Interviewer: The target is a histidine kinase/HSP90-like ATPase domain-containing protein from Geodermatophilaceae, possibly just one domain of it.

Target sequence: MDTDAWEQEPSPEVRGGNIWSWDIGSASQLAAMRAEIRGLLQLAHLAPGDSDDSLAEPFLLAVDELASNGLRHGCQPVRAQVIVSRSELLVEVSDAKPAGVPELVTGRRPEHGGMGLLLVARLSTAHGWLRMAGRKVVWAYWCRSRAGAGQGA

Starting minibinder: MASEKERAEILLKIFARAVASIEAFLEGSDLSEDEKQARYQHRRERINERLGRLWKELEEAAR

The two are predicted to dock like this:
Amino acid sequence: MDTDAWEQEPSPEVRGGNIWSWDIGSASQLAAMRAEIRGLLQLAHLAPGDSDDSLAEPFLLAVDELASNGLRHGCQPVRAQVIVSRSELLVEVSDAKPAGVPELVTGRRPEHGGMGLLLVARLSTAHGWLRMAGRKVVWAYWCRSRAGAGQGA
Amino acid sequence: MASEKERAEILLKIFARAVASIEAFLEGSDLSEDEKQARYQHRRERINERLGRLWKELEEAAR
């Protein structure tokens, strides 16, 4: 059994955070979104080098990986949502392919293209996915006070 | 030797640098948007595969 398989769970609630959303149709739109998120993290003082343990770099990886996965393996529309608060970061990526055995559920071997998702799993506080009506949401979450809580997966 | 989390943090930095290099190269190119998109996805997938092999090698060496 692969230990990196993502479990079906609802994403954590992030109270008091600001929310941004994007429709992602291409790799260039993903790159633009990543640049915007980097700016948001800088304004929230979460950028690399702003604290002892920066959450920005692993969070940006998660944004890239989840959105790329939705773009390559999901069905349009692919939508990303990010919630940023003082201590919590959440990314959610949805697509219109609600079922199946997606790569992230099976814990695909890293040498076959799963390395990004493995890194997200190892570095996030919590991660998961949830089937909804007509859609699937994949998410990753960081909390400064809970940085080690999701490691056991 | 480095813990699994420490290994993941190292590979994260490598992955992030590689992606930034792809973005900079494509931003500076005169390729069409379609070609930029194709190259971004292709190169990102190759990075993913190379780092996956490195991860497996590091995991085996840590035994």

Designer: All structures and binding outcomes here are predictions from modelled interfaces, not measurements.

Interviewer: The first variant gives the binder aspartates in place of Glu23 and Asn48. Is binding tighter, looser or the same?

Designer: Tighter, by prediction, making this the best design so far. On the binder's first helix, Asp23 preserves the salt bridge to the target's Arg34. On its second, Asp48 hydrogen-bonds to the backbone of target Gly114 instead of Met115 and Gly116, though it sits near the like-charged Glu65. Contacts shift elsewhere too, and neither substitution can take sole credit.

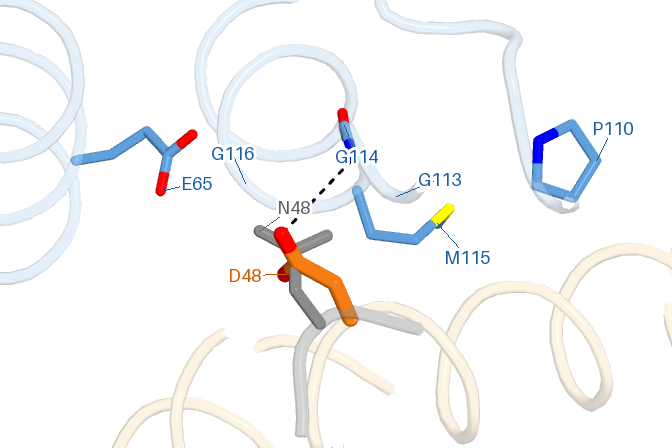
Aspartate (orange) in place of Asn48 (gray), with target residues in blue, including Glu65 and Gly113 through Gly116. Each close-up shows one of several predicted models, with close polar atoms joined by dashes; the text goes by what most predictions agree on, which may be fewer bonds.

Interviewer: Does isoleucine in place of the binder's Leu12 make a weaker or stronger partner?

Designer: Neither, the model suggests, so leucine stays. Both touch the target's Pro58, Leu61 and Leu123, while isoleucine trades Glu57 for Leu119. This largely hydrophobic patch seems to accept either shape.

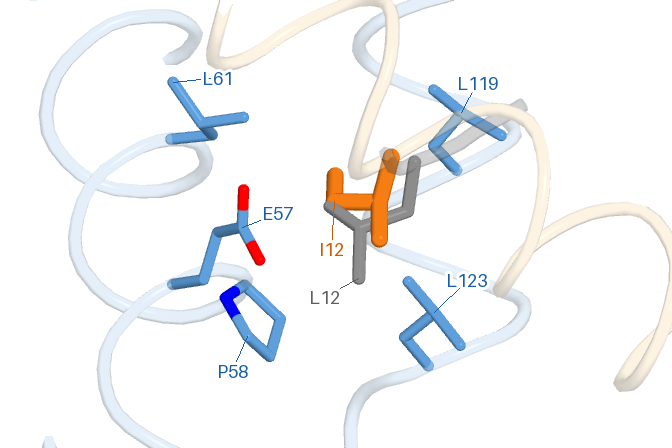
Isoleucine in place of Leu12, beside target Glu57, Pro58, Leu61, Leu119 and Leu123.

Interviewer: Is the target held less tightly with glycine in place of Arg44, on the second helix?

Designer: Yes, less tightly in the prediction, so arginine stays. Despite lying near the target's Arg72, it forms salt bridges with Asp64 and Glu65. Glycine loses both, which probably explains the decline, and its flexibility may also unsettle the helix.

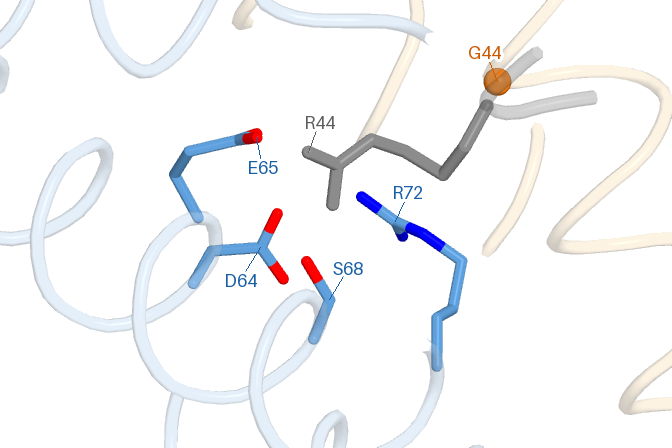
Glycine in place of Arg44, near target Asp64, Glu65, Ser68 and Arg72.

Interviewer: With methionine in place of Leu12, is the binder worse than the best design so far?

Designer: No, it is predicted to bind better, and methionine is kept. It touches the same target residues: Glu57, Pro58, Leu61 and Leu123. Its longer, flexible side chain may fit them more snugly, but the contacts alone don't explain the gain.

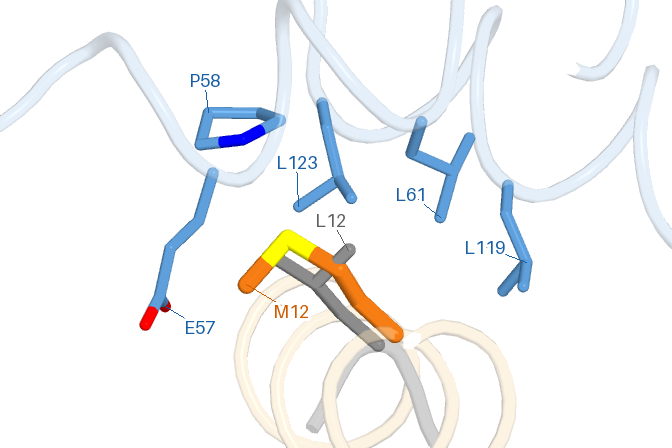
Methionine in place of Leu12, among target Glu57, Pro58, Leu61 and Leu123.

Interviewer: How do leucine in place of Glu9 and tyrosine in place of Phe15 affect recognition?

Designer: Predicted recognition improves, and both carry forward. Leu9 rests against the target's Leu123, which glutamate only grazed. Tyr15 keeps the contact with target Leu61 and adds hydrogen bonds to Asp64 and Glu65, suiting a spot where hydrophobic and acidic surfaces meet. Either substitution could be responsible.

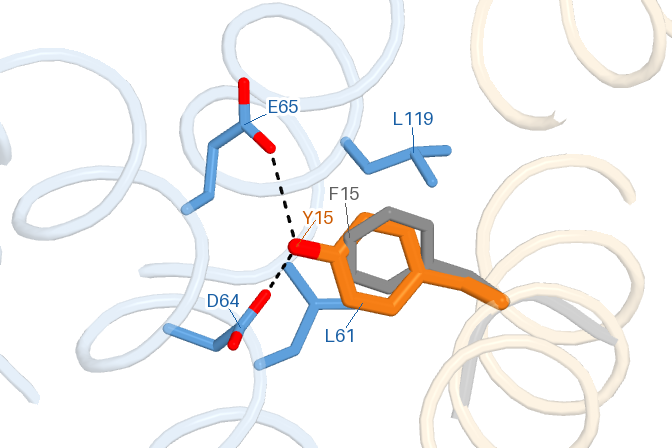
Tyrosine in place of Phe15, beside target Leu61, Asp64 and Glu65.

Interviewer: What is the verdict on valine in place of Glu4 with glutamine in place of Leu11?

Designer: Looser, as modelled, so both are dropped. Val4 touches the target's Arg122 but cannot make glutamate's salt bridge. Gln11 still meets target Leu119, but brings a polar amide to a hydrophobic neighbor. Both are plausible costs.

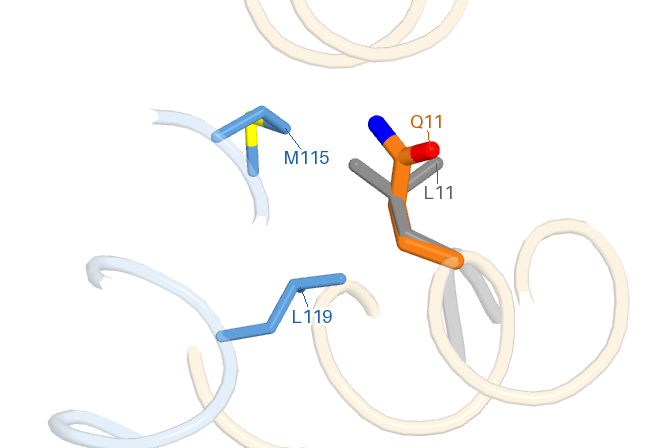
Glutamine in place of Leu11, near target Met115 and Leu119.

Interviewer: Do leucine in place of Tyr40 and glutamate in place of Lys56 make a weaker or stronger partner?

Designer: Much weaker, the prediction says, and neither is kept. The binder's Tyr40 lies against target Ala27 and hydrogen-bonds to Ser68, whereas leucine has no hydroxyl and hardly reaches Ala27. Position 56 has no stable target contact either way, so I suspect the lost tyrosine, although the charge reversal could contribute.

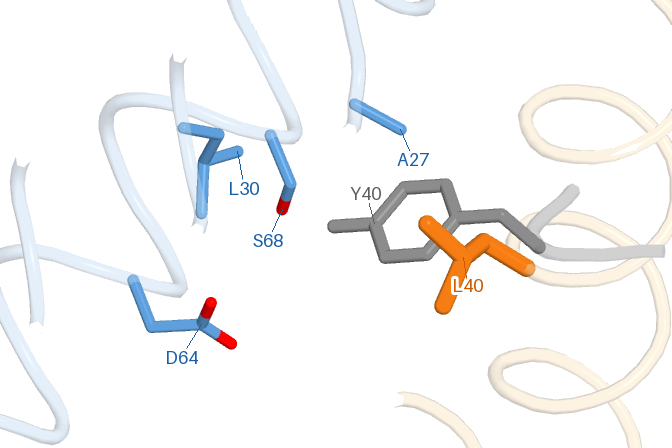
Leucine in place of Tyr40, near target Ala27, Leu30, Asp64 and Ser68.

Interviewer: Is the target bound less tightly with asparagine in place of Asp23?

Designer: Yes, computed binding weakens, so aspartate remains. Asparagine is similar in size but neutral. The salt bridge to the target's Arg34 gives way to glancing contact with Ala31 and Arg34, suggesting that the charge matters.

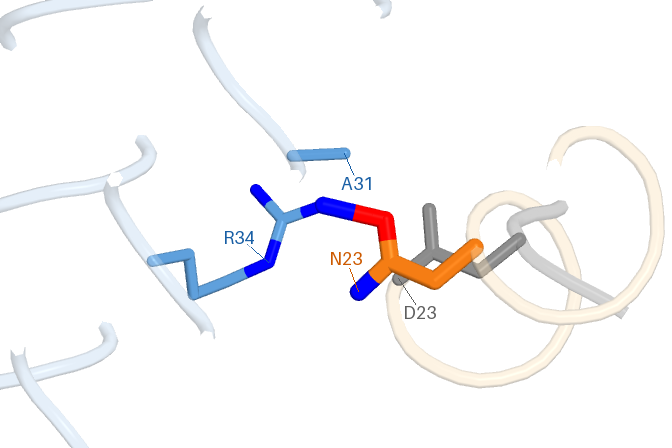
Asparagine in place of Asp23, beside target Ala31 and Arg34.

Interviewer: Is the binder worse with valine in place of Glu4 and tryptophan in place of Tyr15?

Designer: Yes, it is expected to bind worse, and both are discarded. Trp15 spreads over the target's Leu61, Glu65, Gly116 and Leu119 but loses the hydrogen bonds to Asp64 and Glu65. Val4 again gives up the salt bridge to target Arg122. The extra packing apparently cannot offset the combined polar losses.

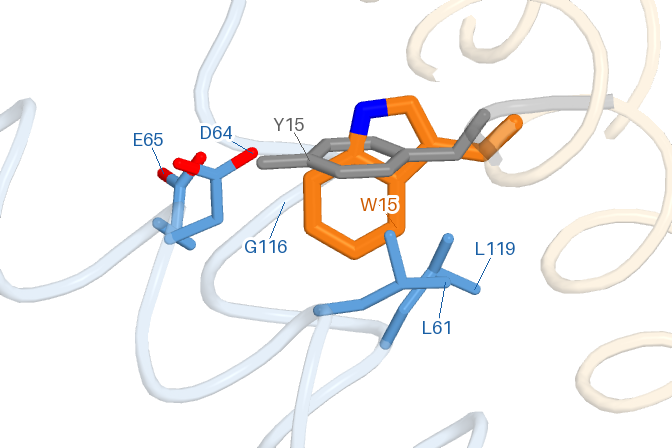
Tryptophan in place of Tyr15, among target Leu61, Asp64, Glu65, Gly116 and Leu119.

Interviewer: What does serine in place of Asp23 do to recognition?

Designer: Predicted recognition suffers badly, so Asp23 stays. Serine touches the target's Ala31 and hydrogen-bonds to Arg34, but a neutral hydroxyl seems a poor replacement for the salt bridge, even with new hydrogen bonds appearing elsewhere.

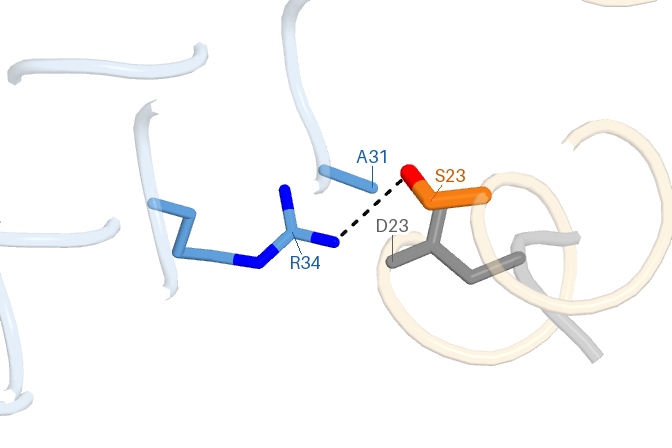
Serine in place of Asp23, beside target Ala31 and Arg34.

Interviewer: Tighter, looser or the same with leucine in place of Trp55?

Designer: About the same in the model, and tryptophan stays. Near the end of the second helix, it covers the target's Met115 and Leu118, while leucine reaches only Met115. A new salt bridge from binder Glu59 to target Arg122 may compensate.

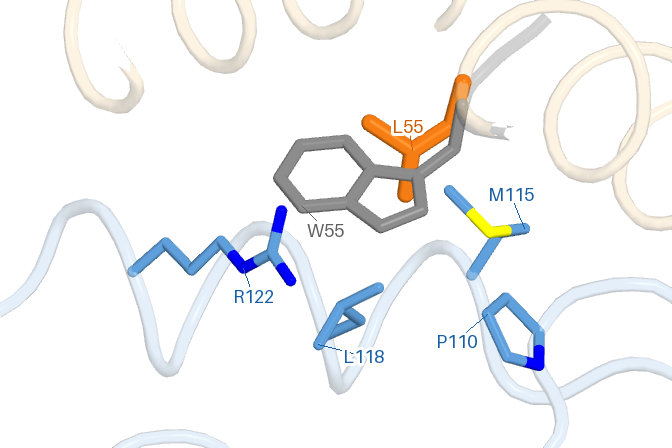
Leucine in place of Trp55, near target Met115, Leu118 and Arg122.

Interviewer: Is a variant with arginine in place of Leu9 and glutamine in place of Leu11 weaker or stronger?

Designer: Weaker, by prediction, so both leucines remain. Arg9 leaves the target's Leu123 for Ser54, and Gln11 only brushes Leu119. Losing two leucine-to-leucine contacts is a likely cause, though their shares can't be separated.

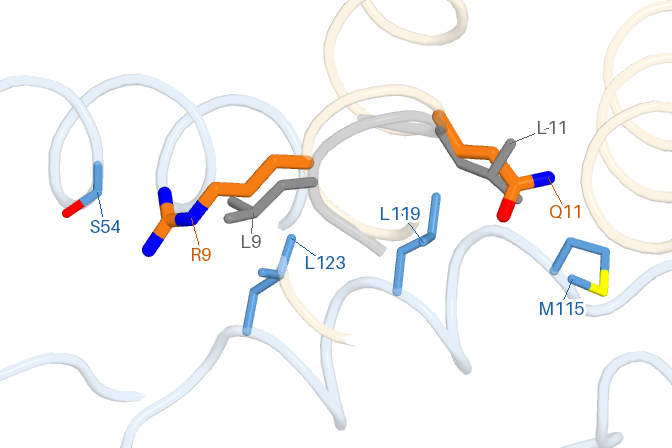
Arginine and glutamine in place of Leu9 and Leu11, near target Ser54, Leu119 and Leu123.

Interviewer: Is the target held less tightly with threonine in place of Ser3 and serine in place of Gln41?

Designer: No, more tightly as computed, and both join the best design so far. Position 3, in the binder's opening loop, has no lasting target contact with either residue. Ser41, on the second helix, touches the target's Arg72 as glutamine does. The contacts leave this gain unexplained.

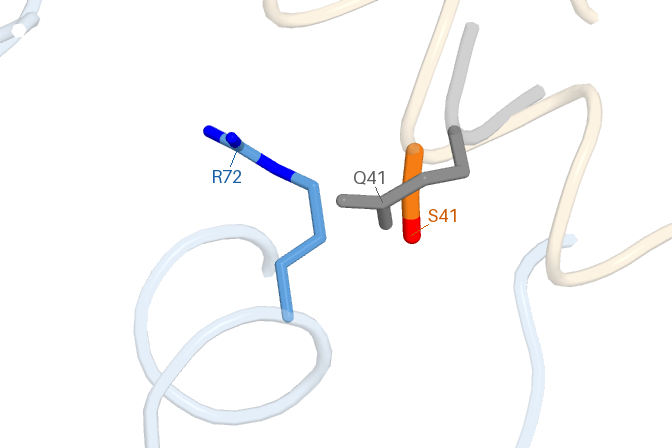
Serine in place of Gln41, beside target Arg72.

Interviewer: Does phenylalanine in place of Ala16 make the binder worse?

Designer: No, predicted binding is better, and phenylalanine is kept. Alanine makes no steady contact in the best design so far, while the ring reaches from the first helix to the target's Leu60 and Leu61. Covering those leucines probably outweighs a lost packing contact between binder Tyr15 and target Glu65.

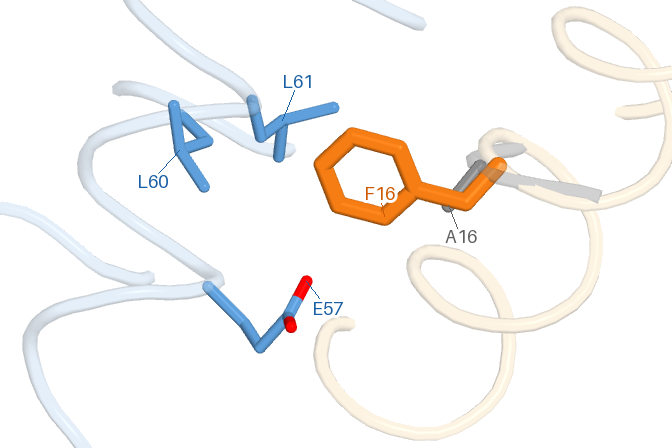
Phenylalanine in place of Ala16, near target Glu57, Leu60 and Leu61.

Interviewer: How does recognition respond to tyrosine in place of Leu26 and alanine in place of Gly52?

Designer: It suffers in the model, so neither stays. Ala52 settles against the target's Met115, which glycine only skims. But Tyr26 loses leucine's faint contact with target Ala27, and binder Tyr40 loses its hydrogen bond to target Ser68. That indirect loss may be the cost.

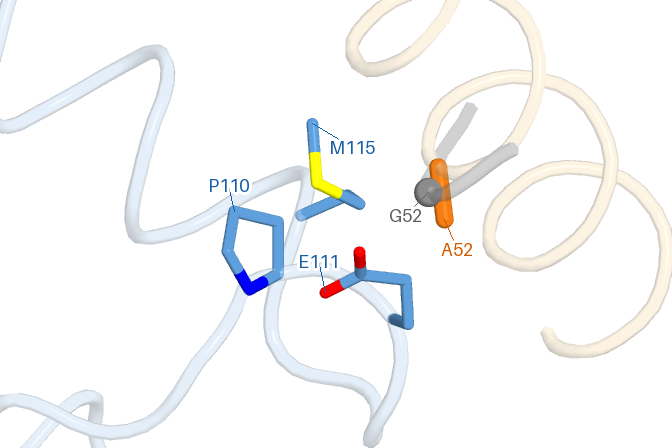
Alanine in place of Gly52, near target Pro110, Glu111 and Met115.

Interviewer: Your verdict on glutamine in place of Lys5 with tryptophan in place of Leu11?

Designer: Far looser, the model predicts, and both are dropped. Position 5 is marginal to the interface before and after. Trp11 contacts the target's Met115 instead of Leu119, while binder Tyr15 shifts toward Met115, Gly116 and Leu119 and loses its hold on Asp64. The bulky tryptophan may be displacing the tyrosine.

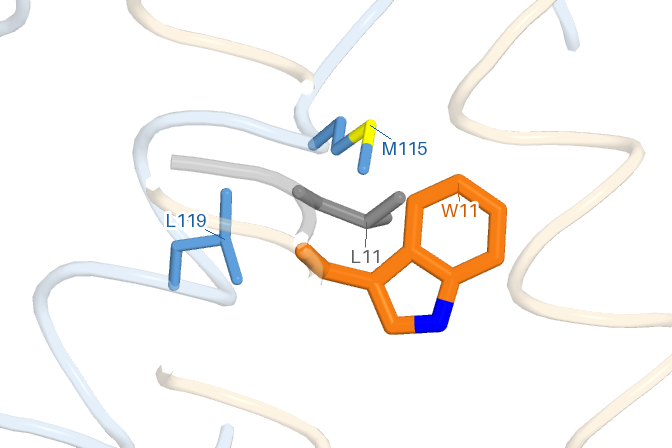
Tryptophan in place of Leu11, beside target Met115 and Leu119.

Interviewer: Weaker or stronger with aspartate in place of Glu45 and alanine in place of Gly52?

Designer: Apparently neither, by prediction, so the best design so far stands. Asp45 keeps the salt bridge to the target's Arg72 but loses the hydrogen bond to His73, and Ala52 again meets Met115. Alanine's tolerance here hints that Tyr26 caused the earlier decline, though effects could be cancelling.

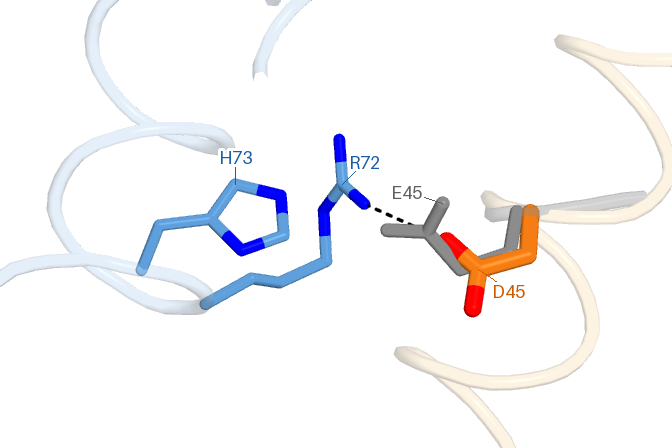
Aspartate in place of Glu45, beside target Arg72 and His73.

Interviewer: Is the target bound less tightly with threonine in place of Asp23?

Designer: Yes, far less tightly in the prediction, and aspartate stays. Threonine offers the target's Arg34 only a hydrogen bond, and binder Tyr15 also slips off target Asp64. All three neutral replacements fare worse, which points to a need for negative charge.

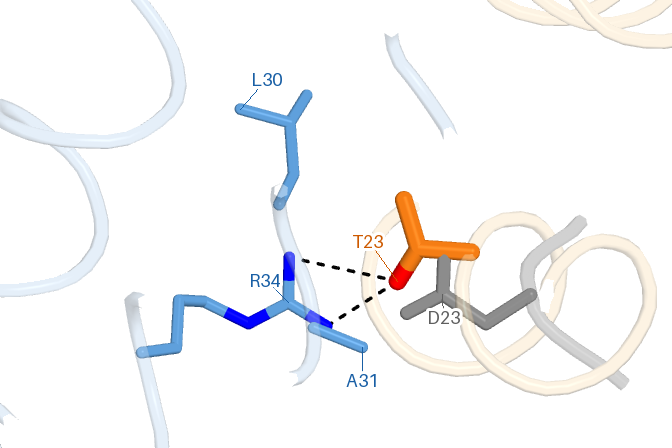
Threonine in place of Asp23, near target Leu30, Ala31 and Arg34.

Interviewer: Is the binder worse with asparagine in place of Ser41 and arginine in place of Glu45?

Designer: No, modelled binding is about the same, and neither is adopted. Asn41 still touches the target's Arg72, while Arg45 loses both the salt bridge to it and the hydrogen bond to His73. Those links may contribute little, unless asparagine somehow compensates.

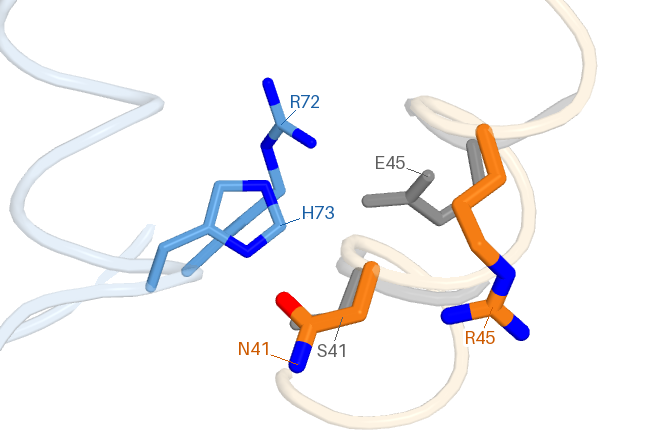
Asparagine and arginine in place of Ser41 and Glu45, near target Arg72 and His73.

Interviewer: Which design is best overall?

Designer: The one carrying Thr3, Leu9, Met12, Tyr15, Phe16, Asp23, Ser41 and Asp48. It is predicted to bind far better than the starting design, with a confidently modelled interface.

Final sequence: MATEKERALILMKIYFRAVASIDAFLEGSDLSEDEKQARYSHRRERIDERLGRLWKELEEAAR

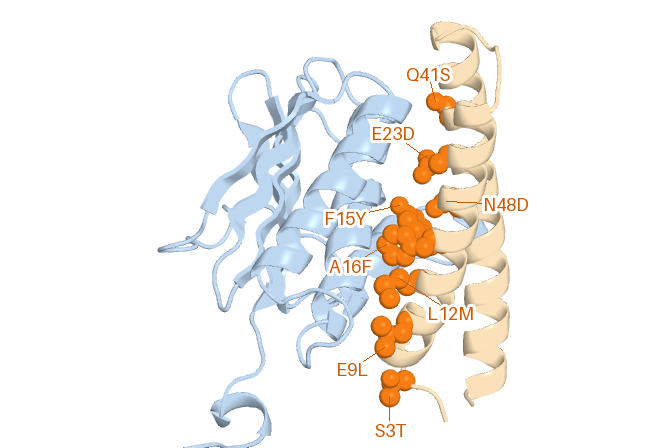
The final complex, with the target pale blue, the binder pale orange and side chains that differ from the start as orange spheres.

Interviewer: What does this target want from a binder?

Designer: The predictions favor hydrophobic coverage flanked by matched polar groups. On the binder's first helix, Leu9, Leu11, Met12 and Phe16 cover the target's Leu60, Leu61, Leu119 and Leu123, with single substitutions supporting methionine and phenylalanine. The clearest charge preferences are an acid at binder position 23 for target Arg34, and Arg44 for target Asp64 and Glu65.

Paired substitutions suggest, less firmly, keeping binder Tyr15 for target Asp64 and Glu65, Tyr40 for Ser68, Glu4 for Arg122, and Asp48 for the backbone around Gly114. Binder positions 45 and 55 look more forgiving.

The predictions argue against neutral residues at 23 and glycine at 44. More tentatively, they disfavor polar residues at 9 and 11, tryptophan at 11 or 15, and changes that cost either interface tyrosine its hydrogen bonds.